The target is hydroxymyristoyl-ACP dehydratase from the Terrabacteria group.

Target sequence: MNLFPLERITTIDPGKKAQAWQNVPHTLSFFSTHFPRFPVVPGVLLLGNFAELAAWLLNEQTGQQWKLAGAERVRFMHFVKPGDQMEVAVELKKLSVESALLSGTIQVAGKVVVTARQIRLFPIGKGVDS

Starting nanobody, numbered sequentially: EVQLVESGGGLVQAGGSLRLFCAASGFTVRSYFMAWLRQAPGKRREWVALIGRFGVKSYADSVKDRFTISRDNAKNTVSLQMNSLKPEDTAIYFCARRDPSGRLLWGQGTQVTVSS

Co-folded model of the target and the binder:
Amino acid sequence: MNLFPLERITTIDPGKKAQAWQNVPHTLSFFSTHFPRFPVVPGVLLLGNFAELAAWLLNEQTGQQWKLAGAERVRFMHFVKPGDQMEVAVELKKLSVESALLSGTIQVAGKVVVTARQIRLFPIGKGVDS
Amino acid sequence: EVQLVESGGGLVQAGGSLRLFCAASGFTVRSYFMAWLRQAPGKRREWVALIGRFGVKSYADSVKDRFTISRDNAKNTVSLQMNSLKPEDTAIYFCARRDPSGRLLWGQGTQVTVSS
Repeated sequence: MNLFPLERITTIDPGKKAQAWQNVPHTLSFFSTHFPRFPVVPGVLLLGNFAELAAWLLNEQTGQQWKLAGAERVRFMHFVKPGDQMEVAVELKKLSVESALLSGTIQVAGKVVVTARQIRLFPIGKGVDS
Repeated sequence: EVQLVESGGGLVQAGGSLRLFCAASGFTVRSYFMAWLRQAPGKRREWVALIGRFGVKSYADSVKDRFTISRDNAKNTVSLQMNSLKPEDTAIYFCARRDPSGRLLWGQGTQVTVSS
């Protein structure tokens, strides 16, 4: 799920690391229905940002689309709120024909707010036996 | 027409080395994610080594530090240097390209036999 897509995607180290920026607008509809008094970005949507950037990086390296399979060792250290500007970064740790493993961070105003040590993606399409 | 032709296989004693070559036609190896796979008798085809479009290399744990994948853009070839060969490395080796749809395309393969 990606309700606010990433902006300004760049590579820091071609094929290995990428970063992107995203402003969290006040006008997103889930703020009014999900947490009207204390609007915060739900953690599942932050994982979507990791997935989007990871898939982008893998497409650059492999020329194919990838999908999120799961995330582990995820720590939410601070809430992300309307008006925050997120810096999302991912790093490729392991790549095979059938899977990829990355790590990721989200920062707001220079402060790490989310880390994920294991972001796993699978390629969209047939595997080795096909 | 896209074509991959593997060569360089043969019989070698354990501890020995071989270099496999993959000649590509109908596309440029520089522009594609390329891989080596192998299939031993009675086993599923497994990946061995890969090289990404920006030069990231990765290896199966069973061959790590013994095999090296390389790409020669001028000759339009991919190669696999195999050192410290073991009988367990005996297999047909295939060069593969992954297309944008995610499908692997590979050649007829080259036999590698490692005797003890």

Every verdict on binding comes from a predicted interface, so structures and outcomes alike are computed, not measured.

## Mutant 1: F54A+P100R

The F54A+P100R variant, modelled with the target, was seemingly a weaker binder than the starting design, which remained the current lead. In CDR2, F54 had rested against target P14, E60 and Q61, while P100 in CDR3 only grazed target G63 and Q64. The mutant had no reliable pose. Losing the aromatic ring was a plausible cause, though the arginine could also have contributed.

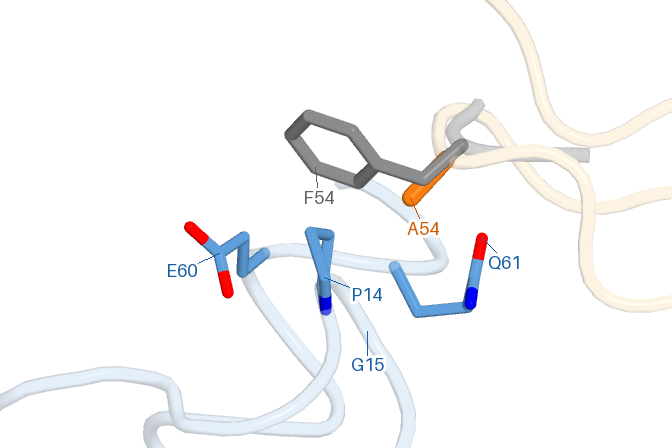
F54A beside target P14, G15, E60 and Q61, with the old side chain gray, the new one orange and target residues blue. Here and below, any dashes link polar atoms that lie close in one sampled model; the text follows the consensus of the predictions, so the two can differ.

## Mutant 2: R98G+D99E

The predicted interface after R98G+D99E was plausibly more stable, and this became the current lead. Glycine gave up the hydrogen bonds that R98 in CDR3 had made to target Q64 and the V97 backbone. However, E99 gained a backbone hydrogen bond to Q64, and binder F33 now packed against that glutamine, although binder L104 lost target V128. Removing the long arginine may have let CDR3 settle differently, but neither replacement was tested alone.

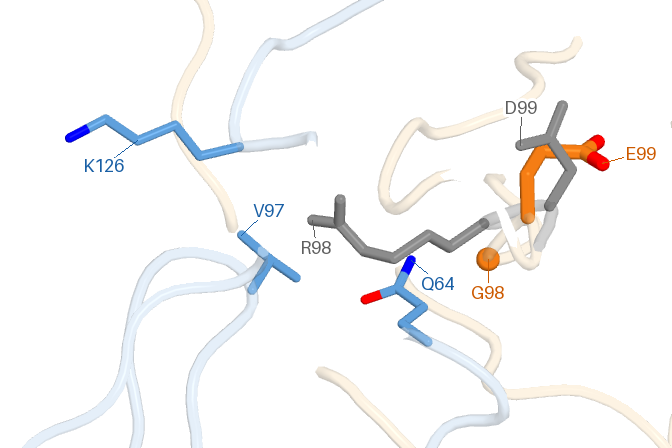
R98G+D99E near target Q64, V97 and K126.

## Mutant 3: G52L+R53Y

Think of G52L+R53Y as a large downgrade to predicted binding. In CDR2, R53 had hydrogen-bonded to target N59, E60 and Q61 and lain along Q61 to G63, while G52 scarcely reached Q61. The mutant could not be placed with confidence. Tyrosine may have been unable to mimic arginine's flexible reach to backbone oxygens, or leucine may have crowded the loop.

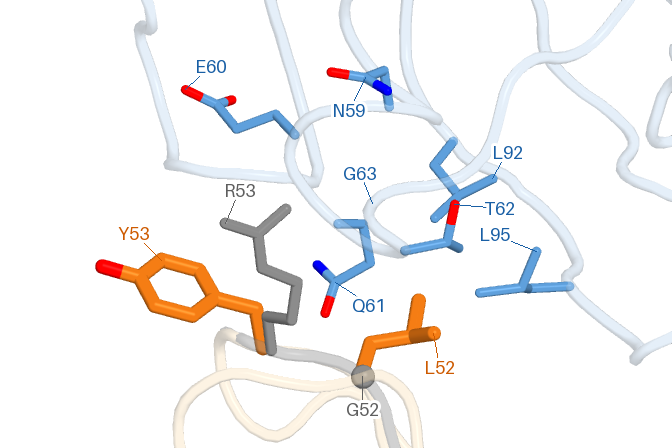
G52L+R53Y laid onto the earlier design's pose, near target N59 to G63, L92 and L95.

## Mutant 4: V56D+L104R

Modelled in complex, V56D+L104R appeared to be a much weaker binder. V56 in CDR2 had leaned on target K16 and Q61, and L104 in CDR3 had no consistent partner. Both replacements swapped a hydrophobic side chain for a charge, and no dependable pose emerged. The nearby target lysine was evidently not enough to make the pair work.

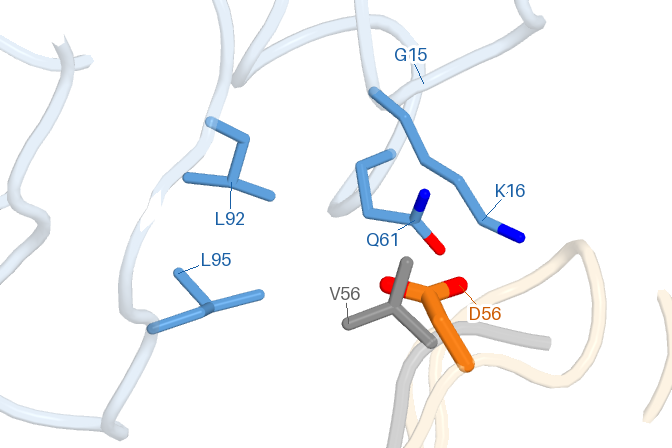
V56D laid onto the earlier design's pose, near target G15, K16, Q61, L92 and L95.

## Mutant 5: F54I+G98K

The modelled interface after F54I+G98K was plausibly far less stable, with no trustworthy pose. Isoleucine kept binder position 54 hydrophobic but lacked the flat ring that had covered target P14, E60 and Q61. Lysine returned a long, positive side chain to position 98, beside target Q64. Either could have been responsible.

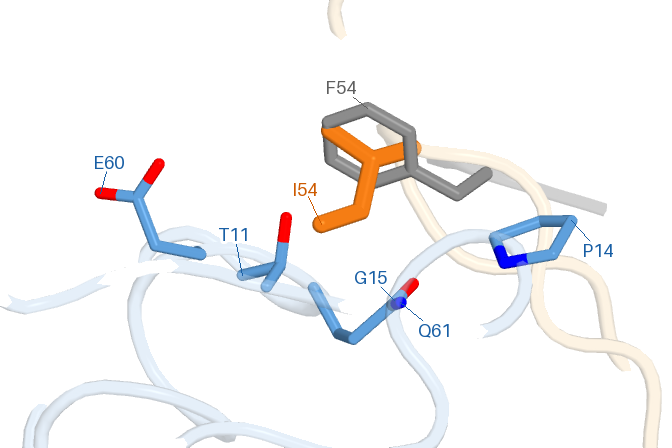
F54I near target T11, P14, G15, E60 and Q61.

## Mutant 6: S58L+R103F

S58L+R103F amounted to a steep downgrade in predicted binding. S58 in CDR2 had hydrogen-bonded to the backbone of target L95, which a leucine side chain cannot do. R103 in CDR3 had only brushed target Q64, G125 and D129. The mutant's pose was uncertain, so the missing serine hydroxyl remained a suspect rather than an established cause.

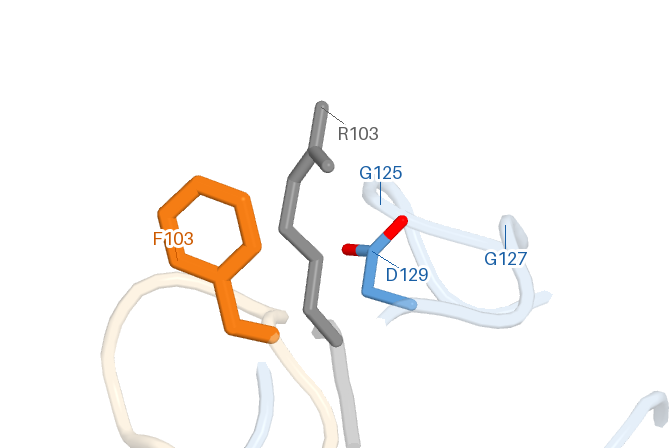
R103F laid onto the earlier design's pose, near target G125, G127 and D129.

## Mutant 7: F33A+G98A

The modelled F33A+G98A variant was seemingly a far weaker binder. F33 in CDR1 had spanned target T62, Q64 and V97, whereas alanine reached only T62. A98 picked up packing against Q64, but binder L50 lost target S96. One added methyl group apparently could not make up for a missing ring.

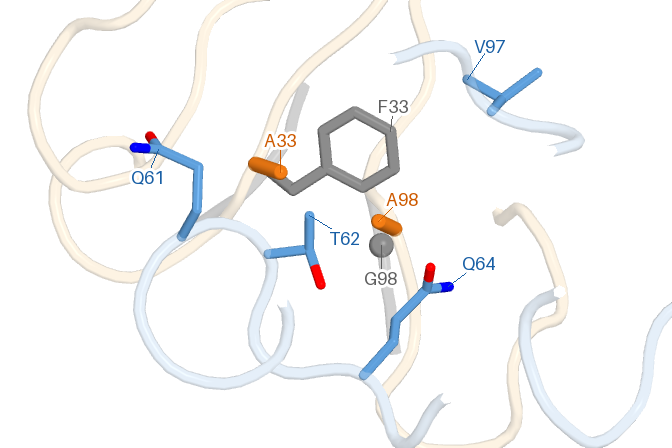
F33A+G98A near target Q61, T62, Q64 and V97.

## Mutant 8: L104Y

After L104Y, the computed interface was plausibly more stable, and the mutant became the current lead. Where leucine had made no lasting contact, tyrosine packed against target V97, G127 and V128. Binder F33 and L50 both lost their hold on V97, yet the single replacement still came out ahead. The larger ring probably bridged the target's V97 loop and C-terminal tail.

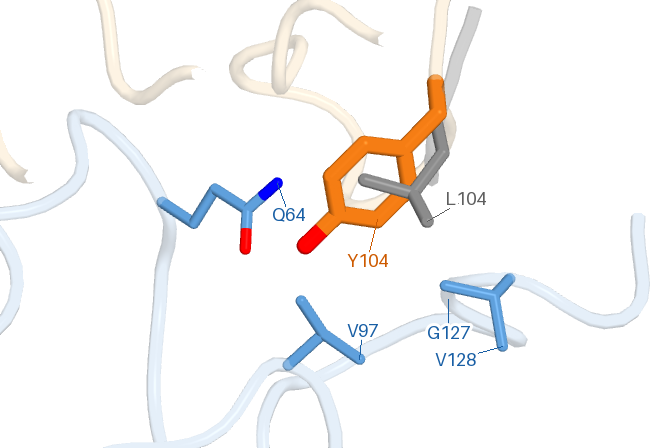
L104Y among target Q64, V97, G127 and V128.

## Mutant 9: G52P+F54G

Think of G52P+F54G as a major predicted downgrade. P52 gained packing against target Q61 and L95, and binder L50 regained target V97. G54 kept the backbone hydrogen bond to Q61 but lost all of the ring's packing on target P14, G15, E60 and Q61. Binder R53 also lost a hydrogen bond to Q61 and contact with target T62 and G63, suggesting a wider disturbance of CDR2.

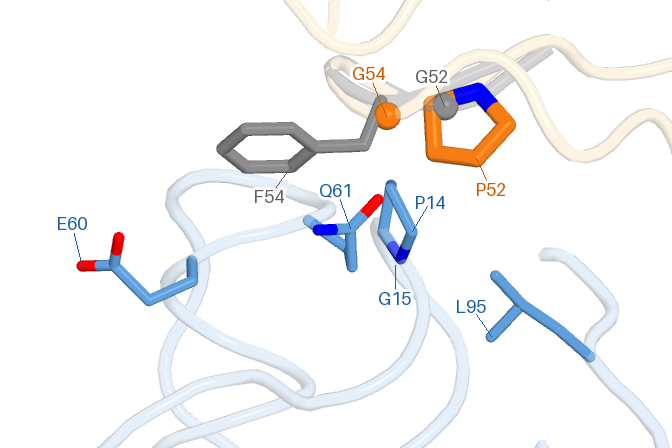
G52P+F54G near target P14, G15, E60, Q61 and L95.

## Mutant 10: F54Y

The F54Y variant, modelled with the target, was seemingly no different as a binder and was not carried forward. Tyrosine reproduced phenylalanine's packing on target P14, G15, E60 and Q61, along with the backbone hydrogen bond to Q61. The hydroxyl found no new partner, which suggested that the ring was what mattered.

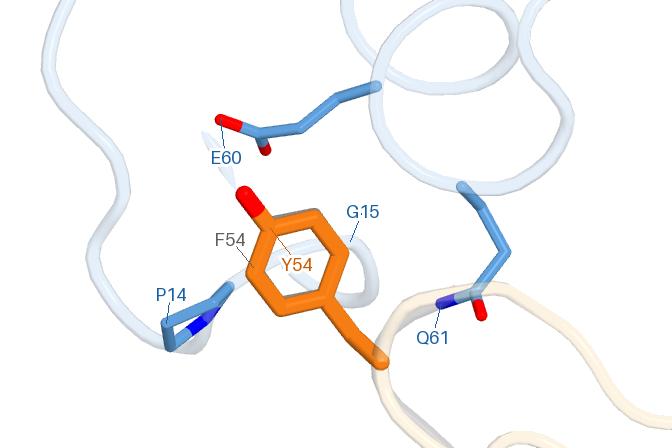
F54Y beside target P14, G15, E60 and Q61.

## Mutant 11: P100I+R103K

The predicted interface after P100I+R103K was plausibly less stable. Isoleucine skimmed target G63, Q64 and Q65, as proline had. Lysine stayed loosely near target Q64 and G127, losing only arginine's faint contact with S130. These small differences did not explain the decline, though proline may have helped hold CDR3 in shape.

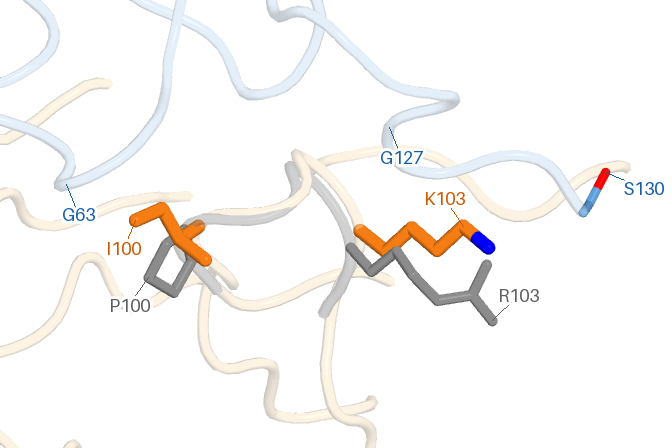
P100I+R103K near target G63, G127 and S130.

## Mutant 12: F33Y+L50F

F33Y+L50F counted as a large downgrade to expected binding. Binder F33 had sat against target T62 and Q64, and L50 in CDR2 against target L95 and S96. Both replacements added bulk, and no credible pose resulted. Crowding was a reasonable inference, but this pair alone could not show where.

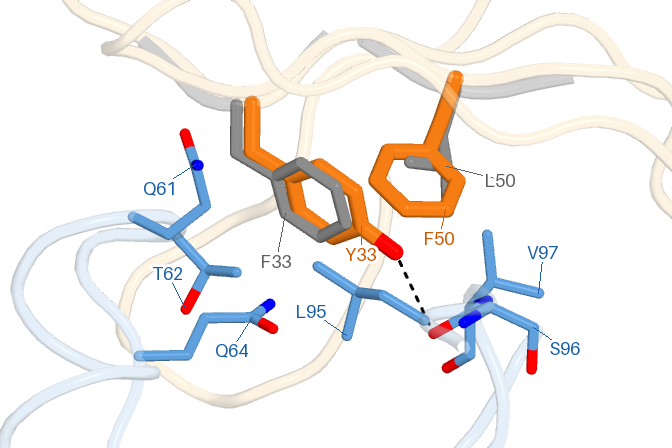
F33Y+L50F near target Q61, T62, Q64 and L95 to V97.

## Mutant 13: G52T+R103G

In the modelled complex, G52T+R103G was seemingly a stronger binder, and it became the current lead. T52 packed against and hydrogen-bonded to target Q61, which glycine had hardly reached. G103 traded arginine's glancing contacts for a backbone hydrogen bond to target Q64. Meanwhile, binder R53 and F54 each lost a backbone hydrogen bond to Q61, and R53 left target G63. A small polar side chain and a more flexible CDR3 may both have helped, but their shares could not be separated.

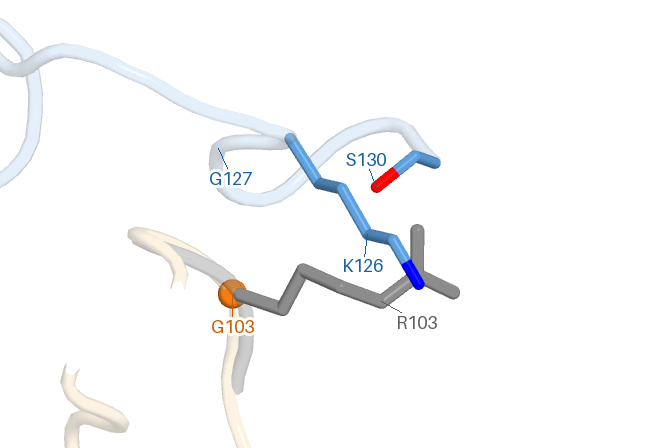
R103G near target K126, G127 and S130.

## Mutant 14: L50F

The computed interface after L50F was plausibly much less stable. Leucine had fitted against target L95 and S96, and phenylalanine left no convincing pose. The ring was probably too large or rigid for that space. This replacement alone could therefore have accounted for mutant 12, leaving the effect of F33Y unknown.

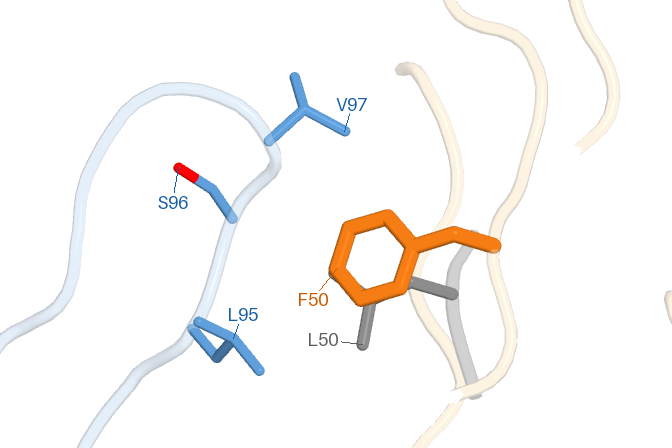
L50F beside target L95, S96 and V97.

## Mutant 15: F33A+S101D

Think of F33A+S101D as a downgrade to predicted binding. D101 in CDR3 turned serine's light contact with the target's tail into a salt bridge, packing and a backbone hydrogen bond, all with K126. But A33 retained only target T62, losing Q64, and binder Y104 lost target G127. As in mutant 7, new contacts apparently failed to offset truncating F33.

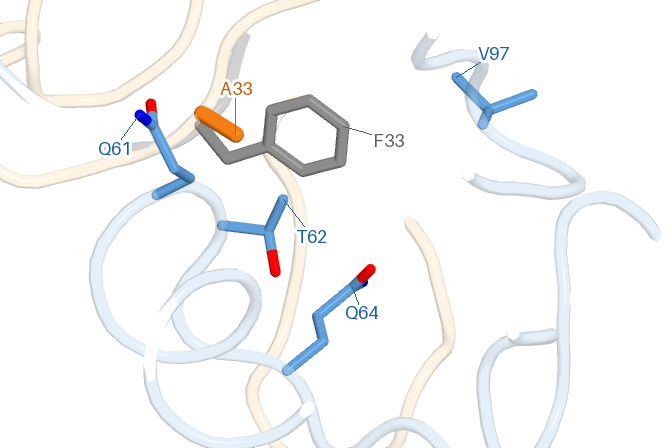
F33A near target Q61, T62, Q64 and V97.

## Mutant 16: F33M+V56I

Modelled with the target, F33M+V56I seemed about equal as a binder, so the current lead stayed. Methionine kept target T62 but lost Q64, while isoleucine kept target K16 and added Q61. A loss and a gain may have cancelled, or both hydrophobic replacements may simply have been tolerated.

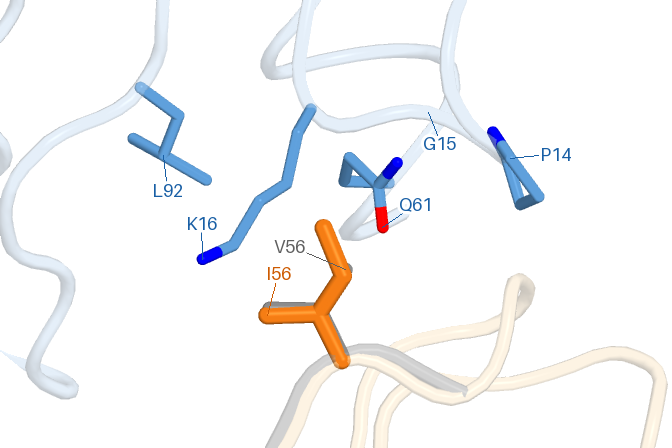
V56I near target P14, G15, K16, Q61 and L92.

## What the predictions favor

The best design was mutant 13, carrying G52T+R98G+D99E+R103G+L104Y. Its interface was confidently modelled, and its predicted binding was far better than that of the starting nanobody.

Final sequence: EVQLVESGGGLVQAGGSLRLFCAASGFTVRSYFMAWLRQAPGKRREWVALITRFGVKSYADSVKDRFTISRDNAKNTVSLQMNSLKPEDTAIYFCARGEPSGGYLWGQGTQVTVSS

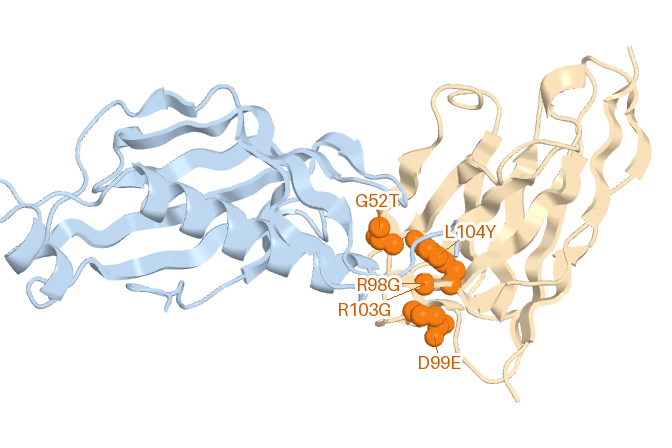
The whole final complex, with the target pale blue, the binder pale orange and side chains that differ from the start as orange spheres.

Around target E60 to T62, the predictions favored a CDR2 with small, polar T52 bonding to Q61 and R53 reaching the target backbone. Binder position 54 did best with an aromatic ring over target P14 and G15, and position 56 with valine or isoleucine against target K16. Position 33 suited a sizeable hydrophobic side chain against target T62.

Target L95 to V97 was held by binder W47, L50 and the hydroxyl of S58. In CDR3, the favored combination had glycines at 98 and 103, with E99 and G103 making backbone hydrogen bonds to target Q64 and G102 pairing with the backbone of target G127. Y104, the only gain shown by a single replacement, joined framework L37 and W106 around target V128.

The clearest thing to avoid was phenylalanine at binder position 50. Removing the ring at 54, putting alanine at 33 and replacing P100 each accompanied poorer predicted binding more than once, though always alongside another replacement. The evidence against replacing R53 or S58, or placing charges at 56 and 104, rested on one double mutant each.